The target is a two-component transcriptional regulator of the LuxR family.

Target sequence: MPVRVAIAEDDVLLRAGLSQLITIADGLEMVGAAADLPSIVELVEAERPDLVITDVRMPPTSTDEGIQLATRLRRDHPAIGVIVLSQYHEPAYALALLGDGVEGRGYLLKERVAHVRELTEAVHRVADGGSVIDPAVVATLVRTHGATRTALDVLSPRETEVLAEMAQGKNNLAIARTLHLTERAVEKHANQIFGKLGLATEPDINRRVRAVLMFLDHRK

Starting minibinder sequence: MTELEKKLLGMTDDEVVAFVKRMYRASGGKETVVFFLVMLYARLKKFPLDEAEKFYKRTRREARK

All structures, and every gain, loss or tie described here, are computed rather than measured.

## Trial 1: Position 36

Changing the binder's phenylalanine 36 to tyrosine, in helix 3, gives a variant that far outperforms the starting design in silico. The ring still lies against the target's Leu13 and Ala16 and now also reaches Gly17. Glycine leaves a shallow spot on a helix, which the longer side chain may cover more fully. This variant becomes the current lead.

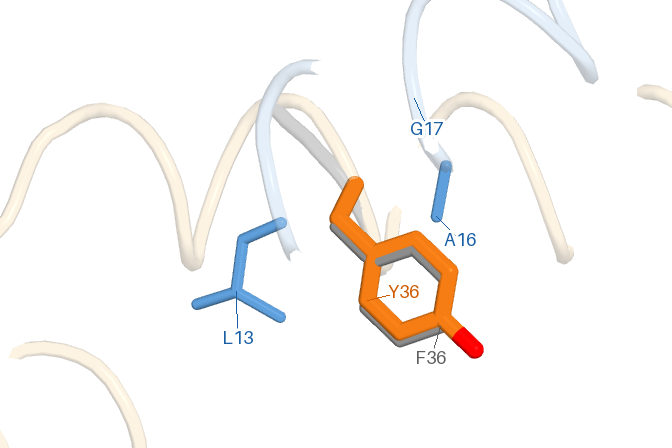
Phenylalanine 36 to tyrosine, with the old side chain in gray, the new one in orange, and target Leu13, Ala16 and Gly17 in blue. Throughout, dashed lines are the polar contacts of just the one model drawn; the text follows the consensus of the predictions, so the two can differ.

## Trial 2: Position 35

With phenylalanine 35 to tryptophan, also in helix 3, the design underperforms the current lead by a wide margin. Phe35 sits among the target's Leu14, Gly17, Leu18, Leu21 and Val113, whereas the variant cannot be placed reliably. This nonpolar hollow is probably too tight for a double ring, and Phe35 stays.

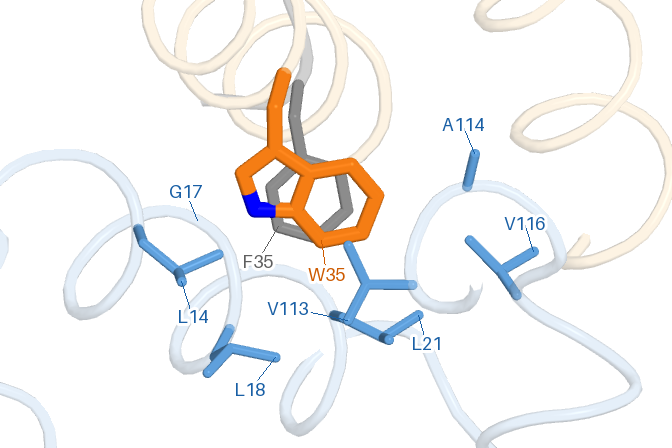
Phenylalanine 35 to tryptophan, among target Leu14, Gly17, Leu18, Leu21 and Val113.

## Trial 3: Positions 49 and 53

Two edits in helix 4, leucine 49 to histidine and glutamate 53 to aspartate, together underperform severely. In the current lead, Leu49 touches the target's Val116 and Thr120, while Glu53 meets Val116 and holds Arg117 through a salt bridge and a backbone hydrogen bond. The variant has no dependable bound arrangement and is dropped. Either the polar histidine or the shorter reach of aspartate could be responsible.

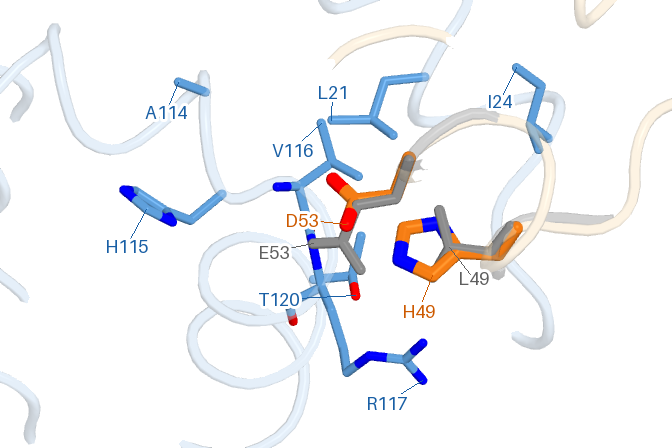
Leucine 49 to histidine and glutamate 53 to aspartate, overlaid on the earlier pose near target Val116, Arg117 and Thr120.

## Trial 4: Positions 36 and 53

Pairing tyrosine 36 to leucine with glutamate 53 to arginine greatly underperforms in silico, and neither edit is kept. The binder's placement becomes uncertain. Leucine removes the ring that covers target Leu13, Ala16 and Gly17, and arginine would face target Arg117 with a like charge, so both are plausible causes.

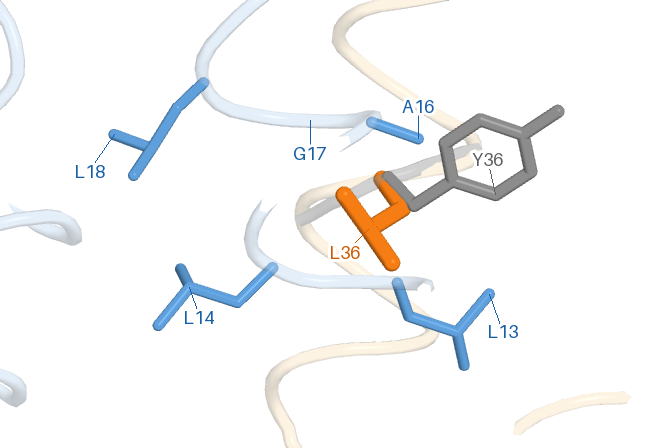
Tyrosine 36 to leucine, superimposed on the earlier pose beside target Leu13, Ala16 and Gly17.

## Trial 5: Positions 36 and 40

Tyrosine 36 to leucine now accompanies leucine 40 to tyrosine, and the variant heavily underperforms the current lead. No trustworthy complex emerges, so it is discarded. The binder's Leu40 ordinarily rests against target Gln20. A ring there apparently cannot replace the one lost a helical turn earlier, and may itself crowd the interface.

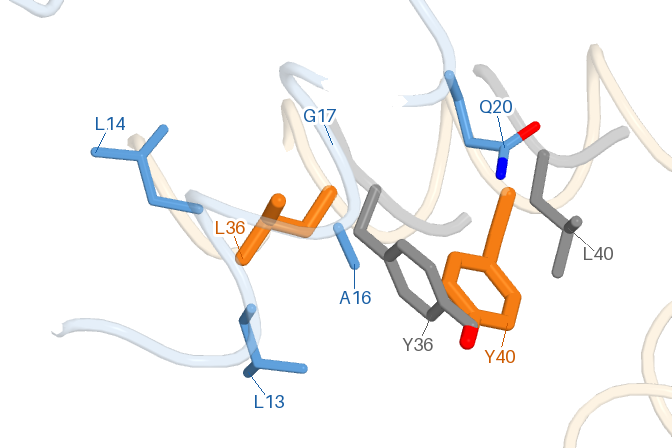
Tyrosine 36 to leucine and leucine 40 to tyrosine, with target Leu13, Ala16, Gly17 and Gln20.

## Trial 6: Positions 36 and 55

The combination of tyrosine 36 to phenylalanine and phenylalanine 55 to leucine underperforms sharply and is set aside. Its position on the target is unresolved. The first edit undoes trial 1, which probably explains part of the loss. The binder's Phe55, in helix 4, has no consistent target contact, though it may support the fold.

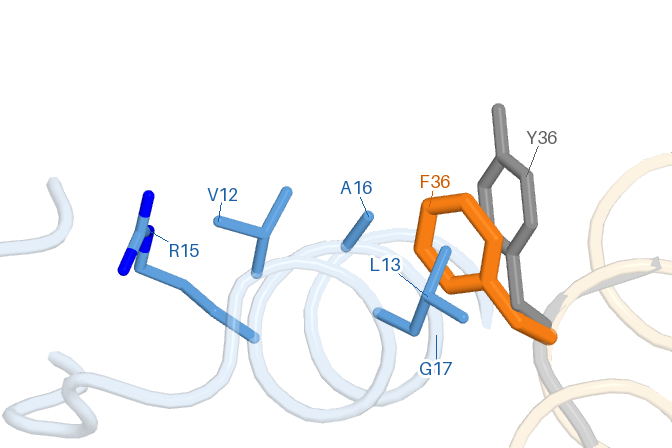
Tyrosine 36 to phenylalanine, laid over the earlier pose near target Leu13, Ala16 and Gly17.

## Trial 7: Position 32

Threonine 32 to tyrosine, in helix 3, outperforms the current lead in silico. The small threonine only grazes the target's Asp11, Leu13 and Leu14, whereas tyrosine settles against both leucines. Its ring likely extends the nonpolar surface formed by the binder's Phe35 and Tyr36. The edit is carried forward.

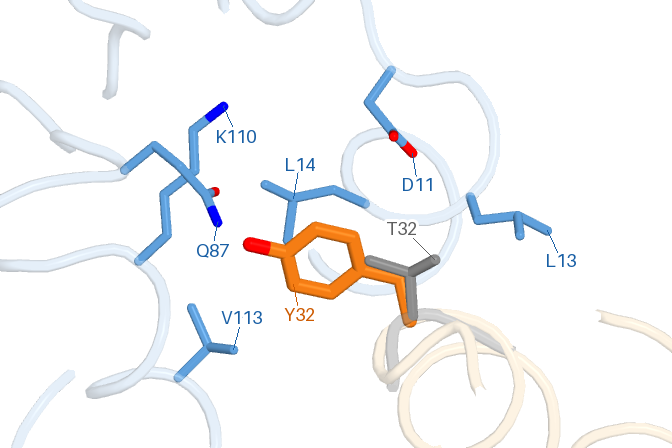
Threonine 32 to tyrosine, facing target Asp11, Leu13 and Leu14.

## Trial 8: Positions 2 and 35

A variant carrying threonine 2 to serine and phenylalanine 35 to leucine underperforms and is not retained. Position 2, in a loop, makes no lasting target contact with either side chain. Leu35 keeps target Gly17 but loses Leu14, Leu18, Leu21 and Val113. An underfilled hollow is the likelier cause, even though the binder's Met39 gains a contact with target Ile24.

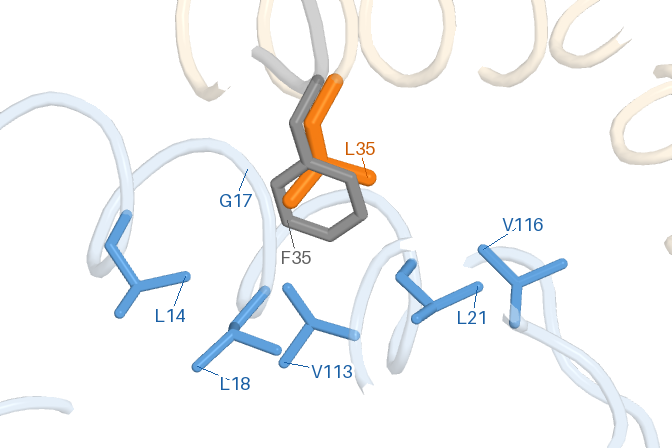
Phenylalanine 35 to leucine, with target Leu14, Gly17, Leu18, Leu21 and Val113.

## Trial 9: Position 43

On changing arginine 43 to glutamine, in helix 3, the design far underperforms the current lead. Glutamine still touches the target's Thr23 and Ile24 but loses both the hydrogen bond and the packing with Gln20. The binder's Tyr36 also slips off target Gly17. Arginine's long, hydrogen-bonding side chain appears to anchor this helix, and it stays.

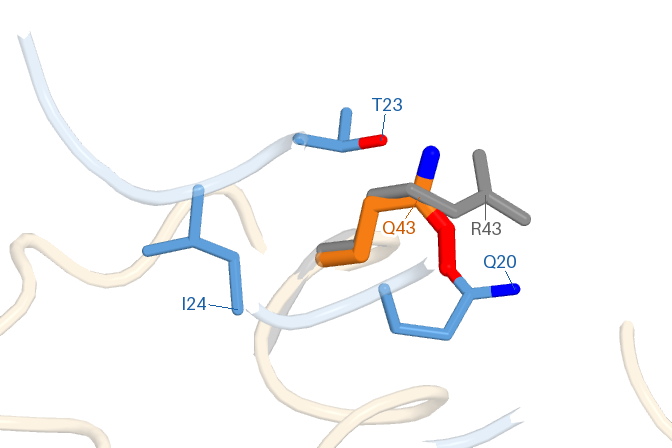
Arginine 43 to glutamine, beside target Gln20, Thr23 and Ile24.

## Trial 10: Positions 32 and 49

Together, tyrosine 32 to methionine and leucine 49 to serine underperform drastically, leaving the current lead unchanged. Beforehand, Tyr32 covers target Leu13 and Leu14, and Leu49 lies against target Ile24 and Thr120. Afterwards, the binder has no well-defined placement. Losing bulk at two separate nonpolar patches may explain this, but the contributions cannot be separated.

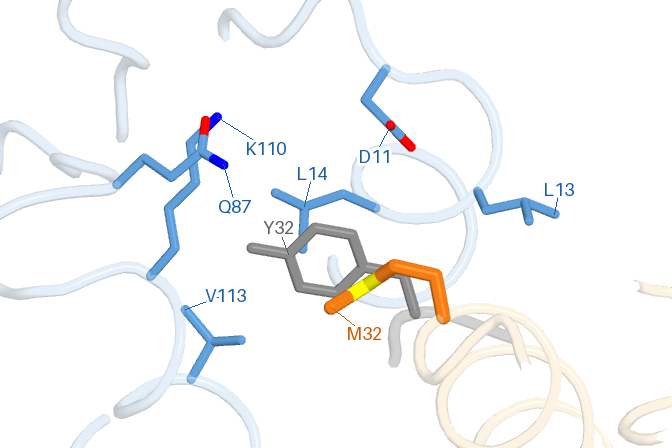
Tyrosine 32 to methionine, near target Asp11, Leu13 and Leu14.

## Trial 11: Position 49

Leucine 49 to isoleucine performs about on a par with the current lead in silico. The side chain trades target Ile24 and Thr120 for Val116, and the binder's Glu53 picks up target His115. The site seems to tolerate a different nonpolar shape of the same size. Leu49 is retained.

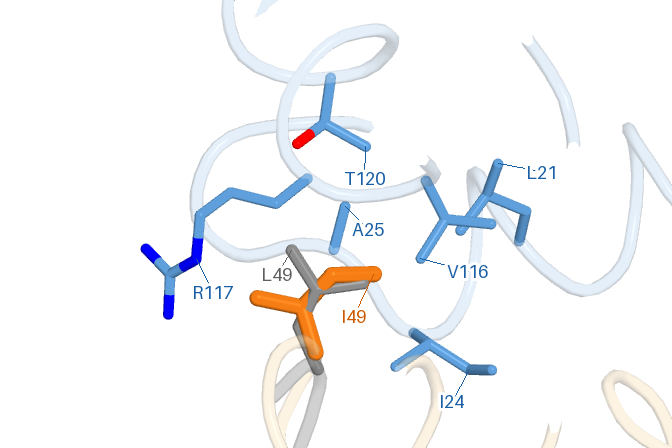
Leucine 49 to isoleucine, among target Ile24, Val116 and Thr120.

## Trial 12: Positions 47 and 48

With phenylalanine 47 to tyrosine and proline 48 to asparagine, in the loop between helices 3 and 4, the design outperforms the current lead. Both positions merely brush target Ile24 before and after, so the contacts do not explain the gain. A change in loop flexibility is one possibility. Both edits are adopted.

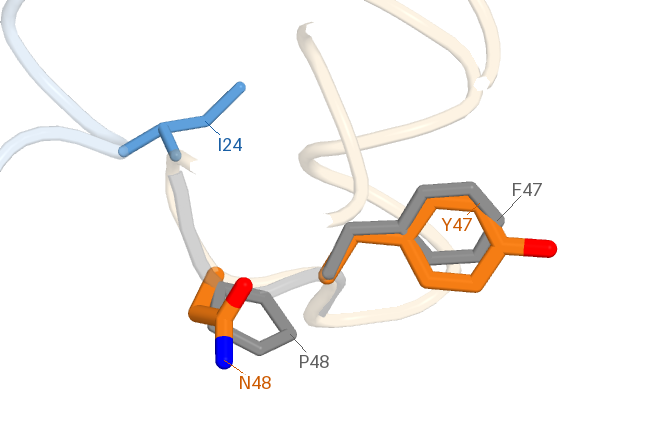
Phenylalanine 47 to tyrosine and proline 48 to asparagine, next to target Ile24.

## Trial 13: Position 7

In helix 1, lysine 7 to leucine underperforms in silico and is not kept. Neither side chain steadily engages the target, so the interface offers no explanation. The charged lysine may simply suit the binder's own structure better.

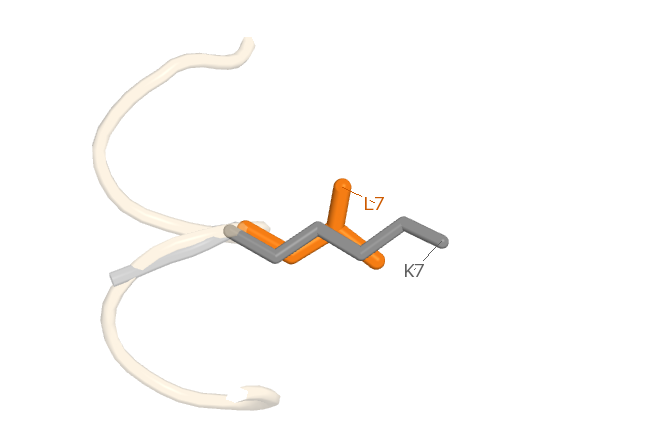
Lysine 7 to leucine, with no target residue near enough to draw.

## Trial 14: Positions 26 and 57

Alanine 26 to glutamate, in helix 2, and lysine 57 to glutamate, in helix 4, jointly outperform the current lead and are carried forward. Before and after, position 26 lacks a stable target contact and position 57 only skims target Ala114. The differences lie elsewhere: the binder's Ala52 gains target Ile24, Glu53 regains its salt bridge to target Arg117, and Tyr56 meets target Val116 as Leu49 leaves it. The added negative charge may help seat helix 4 near Arg117, though neither edit can be credited alone.

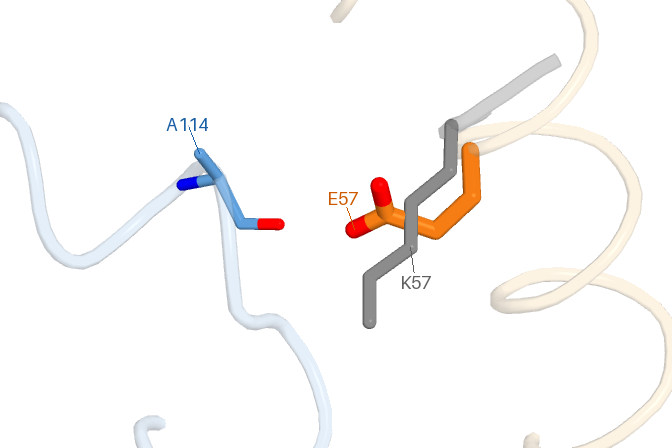
Lysine 57 to glutamate, near target Ala114.

## Trial 15: Positions 32 and 60

Combining tyrosine 32 to isoleucine with arginine 60 to tyrosine underperforms by a large margin, and both edits are dropped. Ile32 keeps target Leu13 and Leu14 but misses Asp11, which Tyr32 reaches in the current lead. Position 60, in helix 4, loses its faint touch on target Ala114. The binder's Tyr36, Ala52 and Tyr56 part from target Gly17, Ile24 and Val116 respectively, while its Met39 and Leu49 move onto Val116, suggesting that one or both edits shift the whole interface.

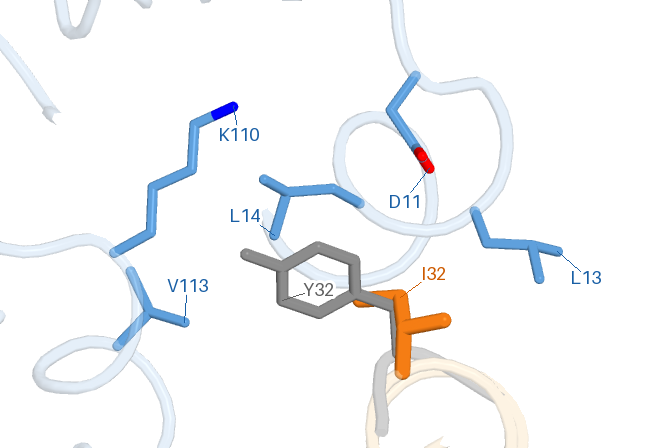
Tyrosine 32 to isoleucine, with target Asp11, Leu13 and Leu14.

## What the target asks of a binder

The best design is that of trial 14, which far outperforms the start in silico. It carries Glu26, Tyr32, Tyr36, Tyr47, Asn48 and Glu57.

Final sequence: MTELEKKLLGMTDDEVVAFVKRMYRESGGKEYVVFYLVMLYARLKKYNLDEAEKFYERTRREARK

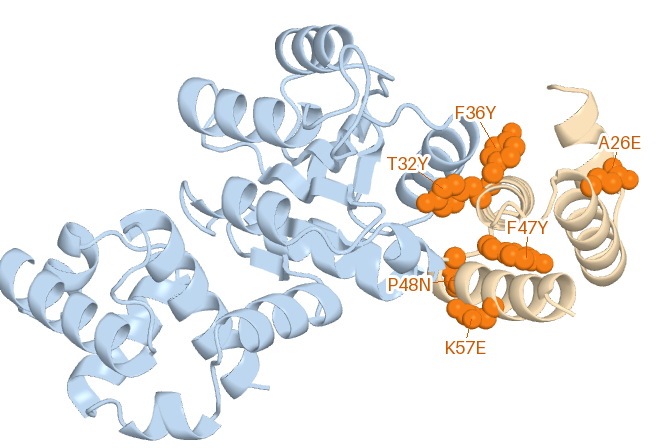
The final complex, with the target in pale blue, the binder in pale orange, and side chains that differ from the start as orange spheres.

The predictions favor three aromatic residues on the binder's helix 3: tyrosine at 32 over target Asp11, Leu13 and Leu14, phenylalanine at 35 in the leucine-rich hollow, and tyrosine at 36 reaching target Gly17. Further along, they favor arginine at 43 hydrogen-bonded to target Gln20, which the binder's Met39 and Leu40 also touch. On helix 4, the modelled interface accepts leucine or isoleucine at 49, pairs Asp50 and Glu53 with target Arg117, and draws nonpolar contacts from Ala52 and Tyr56.

The predictions disfavor enlarging position 35 to tryptophan or shortening 43 to glutamine, and even the distant Lys7 is better not replaced by leucine. With less certainty, because these edits come in pairs, they also argue against removing the ring at 32, 35 or 36, making 49 polar, and shortening the acid at 53 or reversing its charge.